# Reshaping a minibinder against ribonuclease VapC

The target is the bacterial ribonuclease VapC.

Target sequence: MATKVIDSWALMALFNEEPAADAVEKLLHAATAGRHDLLMTVVNWGEIYYTALRRGGDASAKAIAADIAQMPITLVPIESSNLDFVRQAAVFKATKKLSYADCFAAALAKLRKAELVTGDKEFSAVERDIKINWLETSRA

Starting binder: MMQIEKEYEAYRPVYREYYRVRREYHGYAHKYGEDENDPIYRALKAAYEELKAEARGGWALYLRLAREELAALQ

Here is the predicted structure of the unmutated complex.
Amino acid sequence: MATKVIDSWALMALFNEEPAADAVEKLLHAATAGRHDLLMTVVNWGEIYYTALRRGGDASAKAIAADIAQMPITLVPIESSNLDFVRQAAVFKATKKLSYADCFAAALAKLRKAELVTGDKEFSAVERDIKINWLETSRA
Amino acid sequence: MMQIEKEYEAYRPVYREYYRVRREYHGYAHKYGEDENDPIYRALKAAYEELKAEARGGWALYLRLAREELAALQ
């Protein structure tokens, strides 16, 4: 059973009905059906929460958090007991043009030997380091 | 997994409408306030609450069937 990583871009595409929404919905359905494991860093969770706070206030952020909690997504913490994760993110930050939050998503994909599912083109900086399953960014 | 696929297809339009209405309701309430005397606010709130209940009911059934089908495969 394969392991896959999603970032905040992927879930926001679903919540905002962007072109990738159908693909993200299928990804969640496949995880619910037991066809793969789906991971997301707590940093990416925080990005979704912050975006919802900005757009719709506390009520919106809490509603979105409650919906994510029901999804087949395992949230991956950042702990001092797992410095390998932080170290890999730091290596990406030092060597690639990525935000630090994106570096954690890439590091998780690398260490778990998982493909990263995203449409955020900034991840092209790590295409040689991890497998990326690119989501659609514009309507066909 | 035909049962969970059938439930997924039946309820996915409700989930998509719920996400849209949730966004509209919270965006409006955040920008203009939670004013029960505002008929637009009341209409958005009513639509949001109805779709939230429907979407969450459908999701709960879907998850229950998924767990049952996975357990049966073991």

All structures and binding changes described here are computed predictions, untested by experiment.

## Contacts along the two binder helices

The first mutant combines R22I and L70P, and computed binding falls sharply. In the starting design, binder Arg22 on helix 1 forms a salt bridge with target Asp67, while Leu70 on helix 2 rests against target Ala33. The mutant cannot be placed reliably on VapC. Losing the charge pair and putting proline into a helix are both plausible causes.

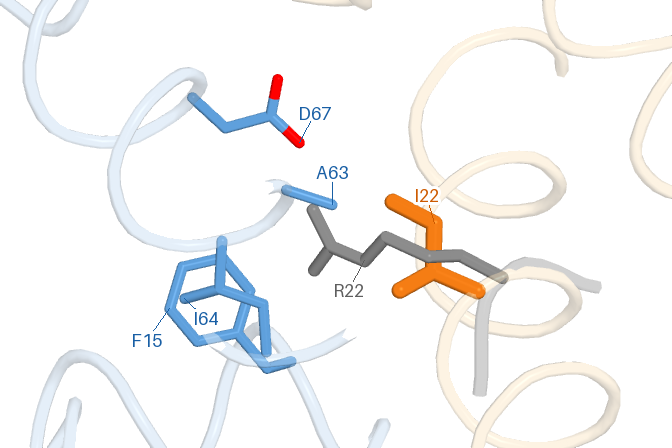
R22I near target Phe15, Ala63, Ile64 and Asp67, with the old side chain gray, the new one orange and target residues blue. Dashes in these pictures mark polar contacts in a single prediction; the text counts only contacts that most of the models share.

W59D is strongly disfavored by the calculation. Binder Trp59 lies against target Gln70 and hydrogen-bonds to its backbone, and with aspartate no dependable complex emerges. A short, charged side chain probably cannot cover this surface.

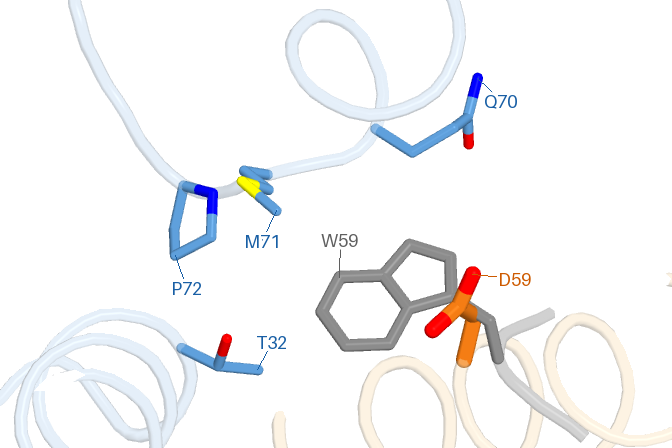
W59D beside target Thr32, Gln70, Met71 and Pro72.

Together, A66S and L70Y are predicted to weaken binding. Binder position 66 only grazes target Thr32 either way, while Tyr70 meets target Gly34 in place of Ala33. The shifted contact or serine's lower helix preference could be responsible.

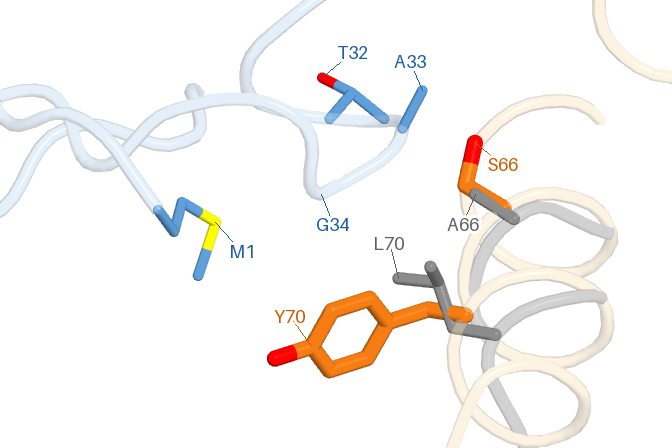
L70Y and A66S with target Thr32, Ala33 and Gly34.

## Aromatic rings on helix 1

Y19G is expected to reduce affinity greatly. Binder Tyr19 sits on the hydrophobic target pair Leu14 and Phe15. Glycine offers them no side chain and may loosen the helix, and the model finds no convincing way to seat the binder.

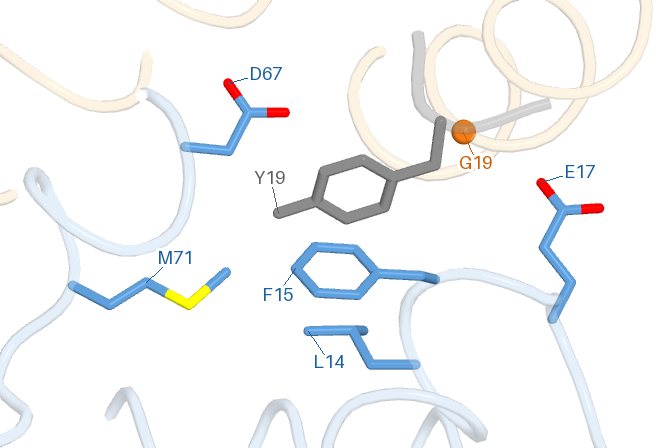
Y19G facing target Leu14, Phe15, Glu17, Asp67 and Met71.

With Y19H, computed binding also goes down, though less steeply. The bound arrangement is again uncertain, but histidine's smaller, more polar ring may be only a partial replacement for tyrosine on that patch.

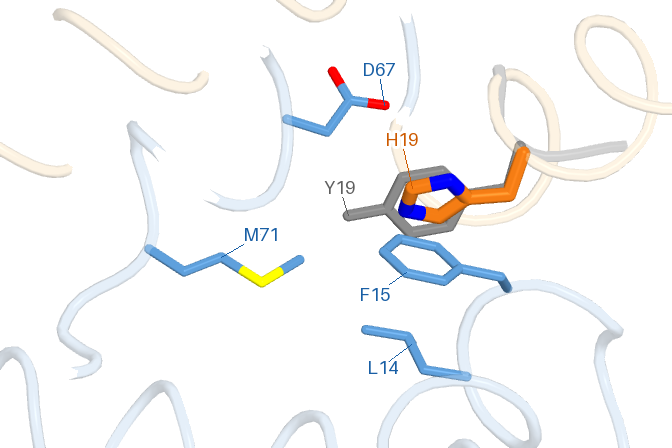
Y19H among target Leu14, Phe15, Asp67 and Met71.

The calculation heavily disfavors Y8F paired with Y48R. Binder Tyr8 leans on target Glu25 and His29, whereas Tyr48 on helix 2 just brushes target Ala63. The double mutant yields no trustworthy complex, and by itself it cannot show which substitution matters.

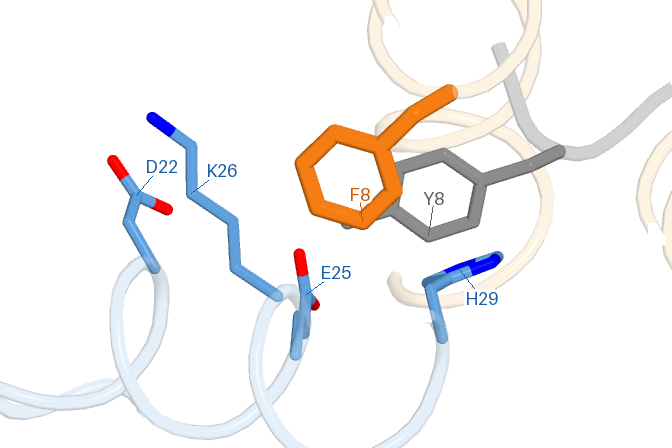
Y8F near target Asp22, Glu25, Lys26 and His29.

Y8F alone is predicted to strengthen binding, and it becomes the running best. Binder Phe8 keeps target Glu25 and His29 and adds Lys26, perhaps because a ring without the hydroxyl settles more easily against their nonpolar portions. Binder Arg16 also gains contact with target Glu25, and binder Arg20 makes a backbone hydrogen bond with target Glu17. This points to Y48R as the liability in the preceding pair.

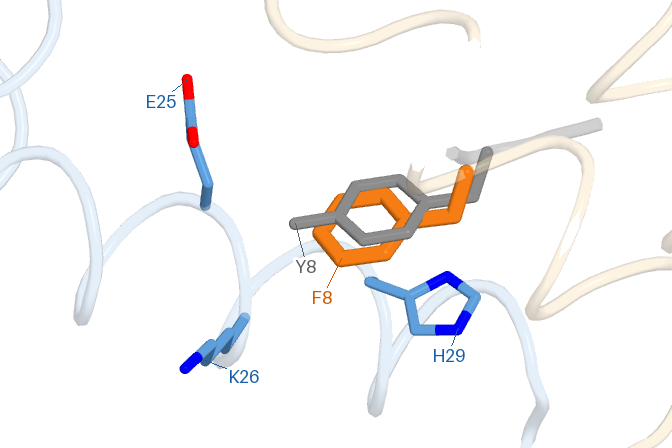
Y8F against target Glu25, Lys26 and His29.

## Around the target helix bearing Glu25 and His29

R16E with L63K sends computed binding far down. Binder Arg16 touches target Ala21 and pairs with target Glu25, while binder Leu63 only skims target Thr32 and Gln70. No reliable placement remains. A glutamate facing acidic residues would probably be repelled, although Lys63 may contribute too.

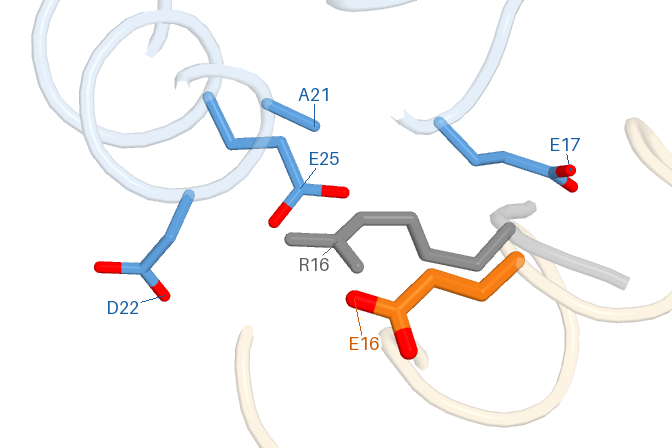
R16E, laid onto the earlier design's pose, with target Glu17, Ala21, Asp22 and Glu25.

The combination of I4Y and W59L is expected to enhance affinity, and both join Y8F in the running best. Binder Tyr4 covers target His29 and Ala33, as isoleucine did. Binder Leu59 touches target Gln70 more lightly than tryptophan did, and binder Glu5 loses its contact and hydrogen bond with target His29. These contacts do not explain the gain, and neither substitution can be credited alone.

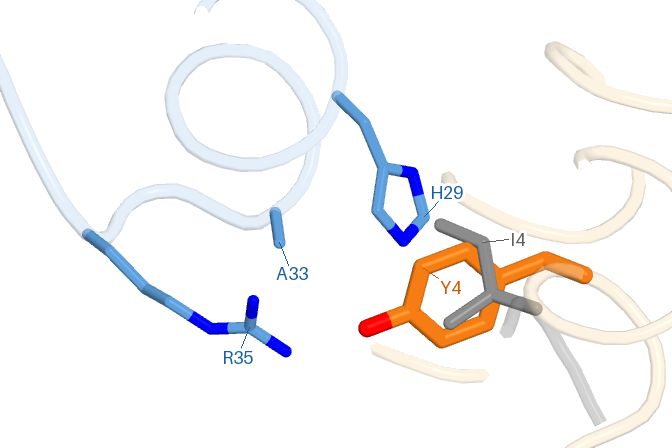
I4Y beside target His29, Ala33 and Arg35.

E5I and Y19F together are predicted to weaken binding severely. Binder position 5 trades a salt bridge with target Arg35 for a faint touch on target His29, while binder Phe19 still covers target Leu14 and Phe15. Other contacts slip, including binder Phe8 on target Lys26 and the bridge from binder Arg12 to target Asp22. Either the missing charge or the missing hydroxyl could matter.

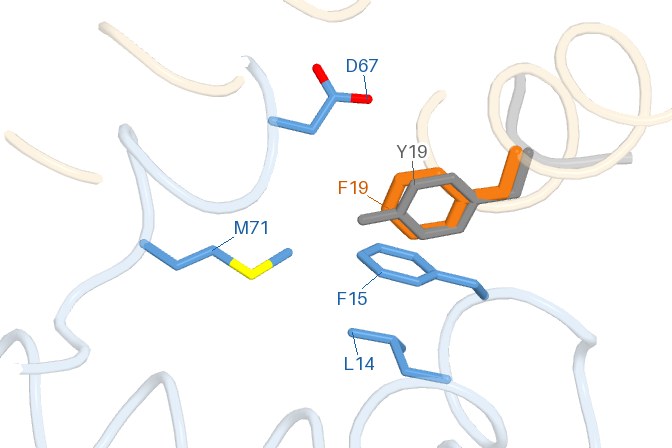
Y19F with target Leu14, Phe15, Asp67 and Met71.

Computed binding drops steeply with Y62T. Binder Tyr62 hydrogen-bonds to target His29 and lies against both it and target Thr32. Threonine seems too short to reach and makes no lasting contact. Gains elsewhere, such as a hydrogen bond from binder Tyr18 to target Asp67, do not compensate.

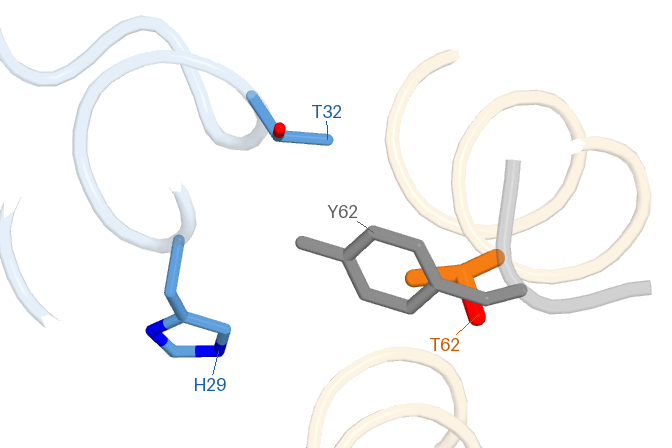
Y62T opposite target His29 and Thr32.

## The turn at target Gly56 and Gly57

A mutant carrying E5N and H30T is strongly disfavored by the calculation. Binder Asn5 hydrogen-bonds to target His29, replacing the salt bridge to target Arg35. Binder His30 lies over target Gly56 and Gly57, which Thr30 scarcely reaches. The cost could come from either site.

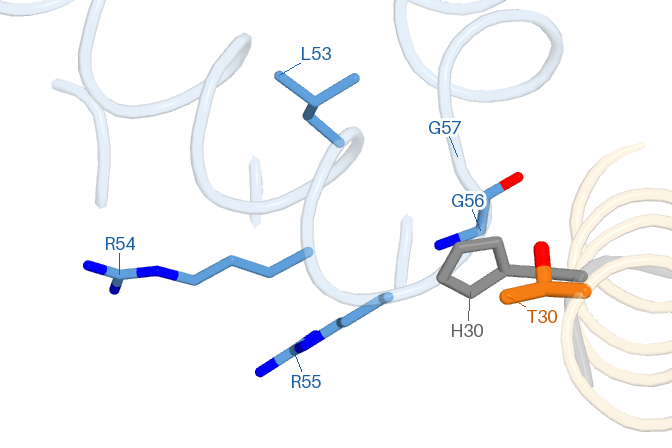
H30T near target Leu53, Arg54, Arg55, Gly56 and Gly57.

H30L leaves computed binding about the same and is not carried forward. Leucine maintains contact with both target glycines, and binder His26 picks up target Gly56. Covering this turn may matter more than histidine's particular chemistry.

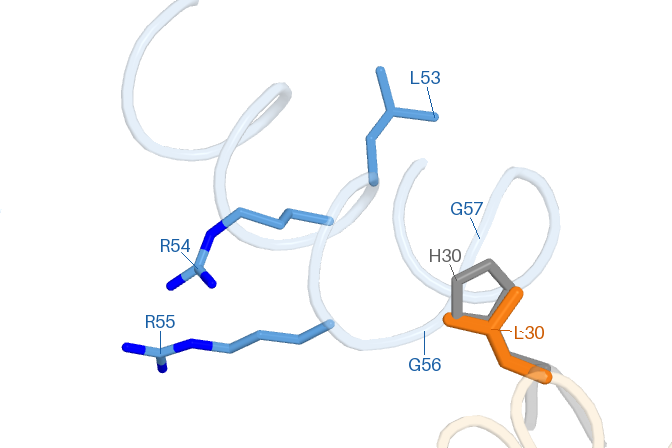
H30L alongside target residues Leu53 through Gly57.

## Charged positions along helix 1

R22D is expected to reduce affinity by a wide margin. Binder Arg22 contacts target Ala63 and bridges to target Asp67, and the mutant has no well-defined bound position. Charge reversal probably turns that attraction into repulsion.

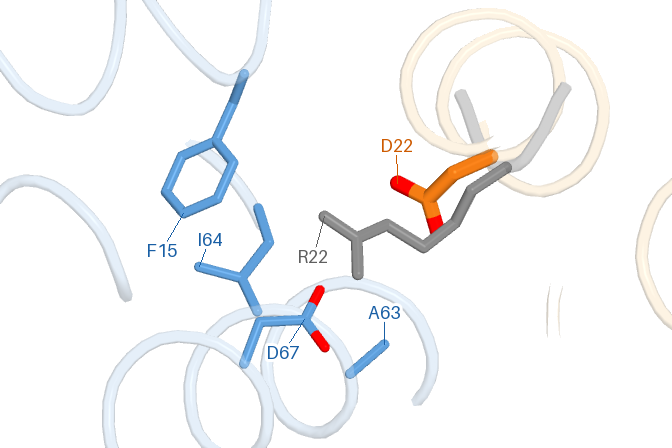
R22D with target Phe15, Ala63, Ile64 and Asp67.

For R16K, the prediction is much weaker binding, with no dependable complex. Binder Arg16 bridges to both Asp22 and Glu25 on the target. Lysine keeps the positive charge, so the site appears to need arginine's reach or its broad guanidinium group, which can engage two carboxylates at once.

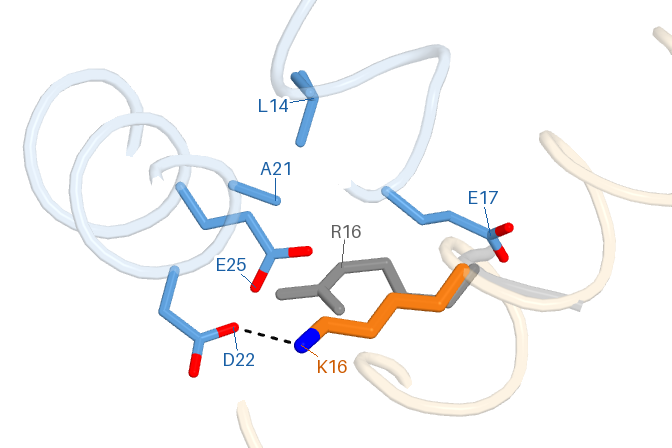
R16K near target Leu14, Glu17, Ala21, Asp22 and Glu25.

With Y11L and G27E, computed binding goes up, and both enter the running best. Binder position 11 has no persistent target contact before or after. Binder Glu27 lies against target Arg55, which glycine hardly reached, and their opposite charges may help, though no salt bridge is modelled. Binder Tyr18 gains a hydrogen bond to target Asp67, while binder Arg16 and Arg22 lose some packing and binder Arg12 nears the like-charged target Lys26. Both substitutions could also steady the helix, so their shares are unknown.

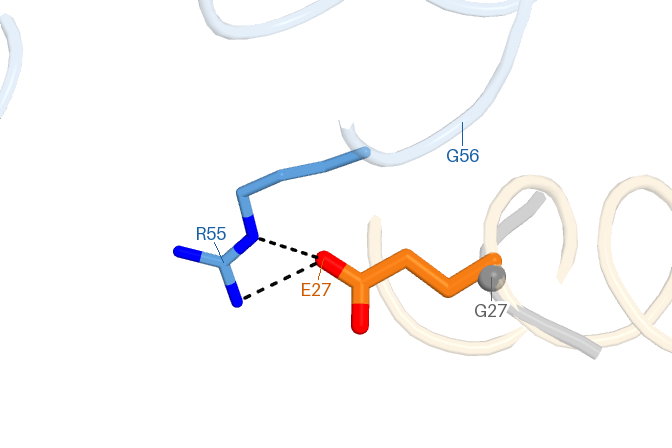
G27E beside target Arg55 and Gly56.

E7Q makes essentially no difference to predicted binding, so the running best stays. Neither side chain holds a contact with VapC. The bridge from binder Glu5 to target Arg35 disappears without evident cost, suggesting that its loss alone may not explain the earlier Glu5 double mutants.

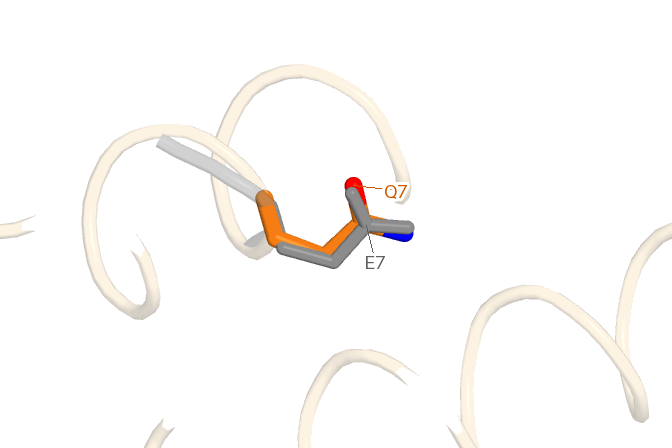
E7Q, with no target residue close enough to be drawn.

Pairing R12Y with R22N lowers computed binding dramatically. Binder Arg12 bridges to target Asp22 and Glu25, whereas tyrosine keeps only a hydrogen bond to the former and packing on the latter. Binder Asn22 gives up the contact with target Ile64 and the bridge to target Asp67, and binder Arg16 loses its bridge to target Glu25. The combined loss of charge pairs is the likely cause.

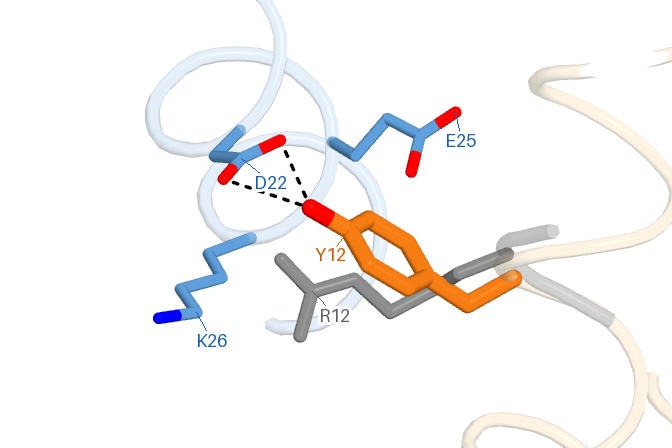
R12Y facing target Asp22, Glu25 and Lys26.

## What VapC wants from a binder

The best design of the series carries I4Y, Y8F, Y11L, G27E and W59L, and the calculation favors it far above the start.

Final binder: MMQYEKEFEALRPVYREYYRVRREYHEYAHKYGEDENDPIYRALKAAYEELKAEARGGLALYLRLAREELAALQ

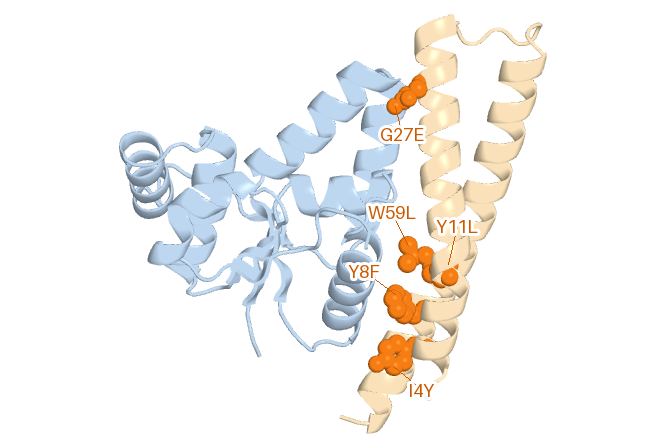
The final complex, with VapC pale blue, the binder pale orange and side chains that differ from the start as orange spheres.

The predictions favor arginines facing the target's acids: binder Arg12 and Arg16 toward Asp22 and Glu25, and binder Arg22 toward Asp67. The case is clearest at position 16, where even lysine falls short, while Arg12 is changed only as part of a pair.

They also favor aromatic rings, with binder Phe8 against target Glu25, Lys26 and His29, binder Tyr19 on target Leu14 and Phe15, and binder Tyr62 at target His29 and Thr32. Binder position 30 accepts histidine or leucine, and position 59 appears to suit a sizeable hydrophobic residue. Binder Tyr4 with Leu59, and Leu11 with Glu27, are supported only as pairs.

The calculations argue against acids at binder positions 16, 22 and 59, and against smaller side chains at 19 and 62. More tentatively, they warn against proline within a helix and arginine at position 48, even though the tyrosine it replaces hardly meets VapC.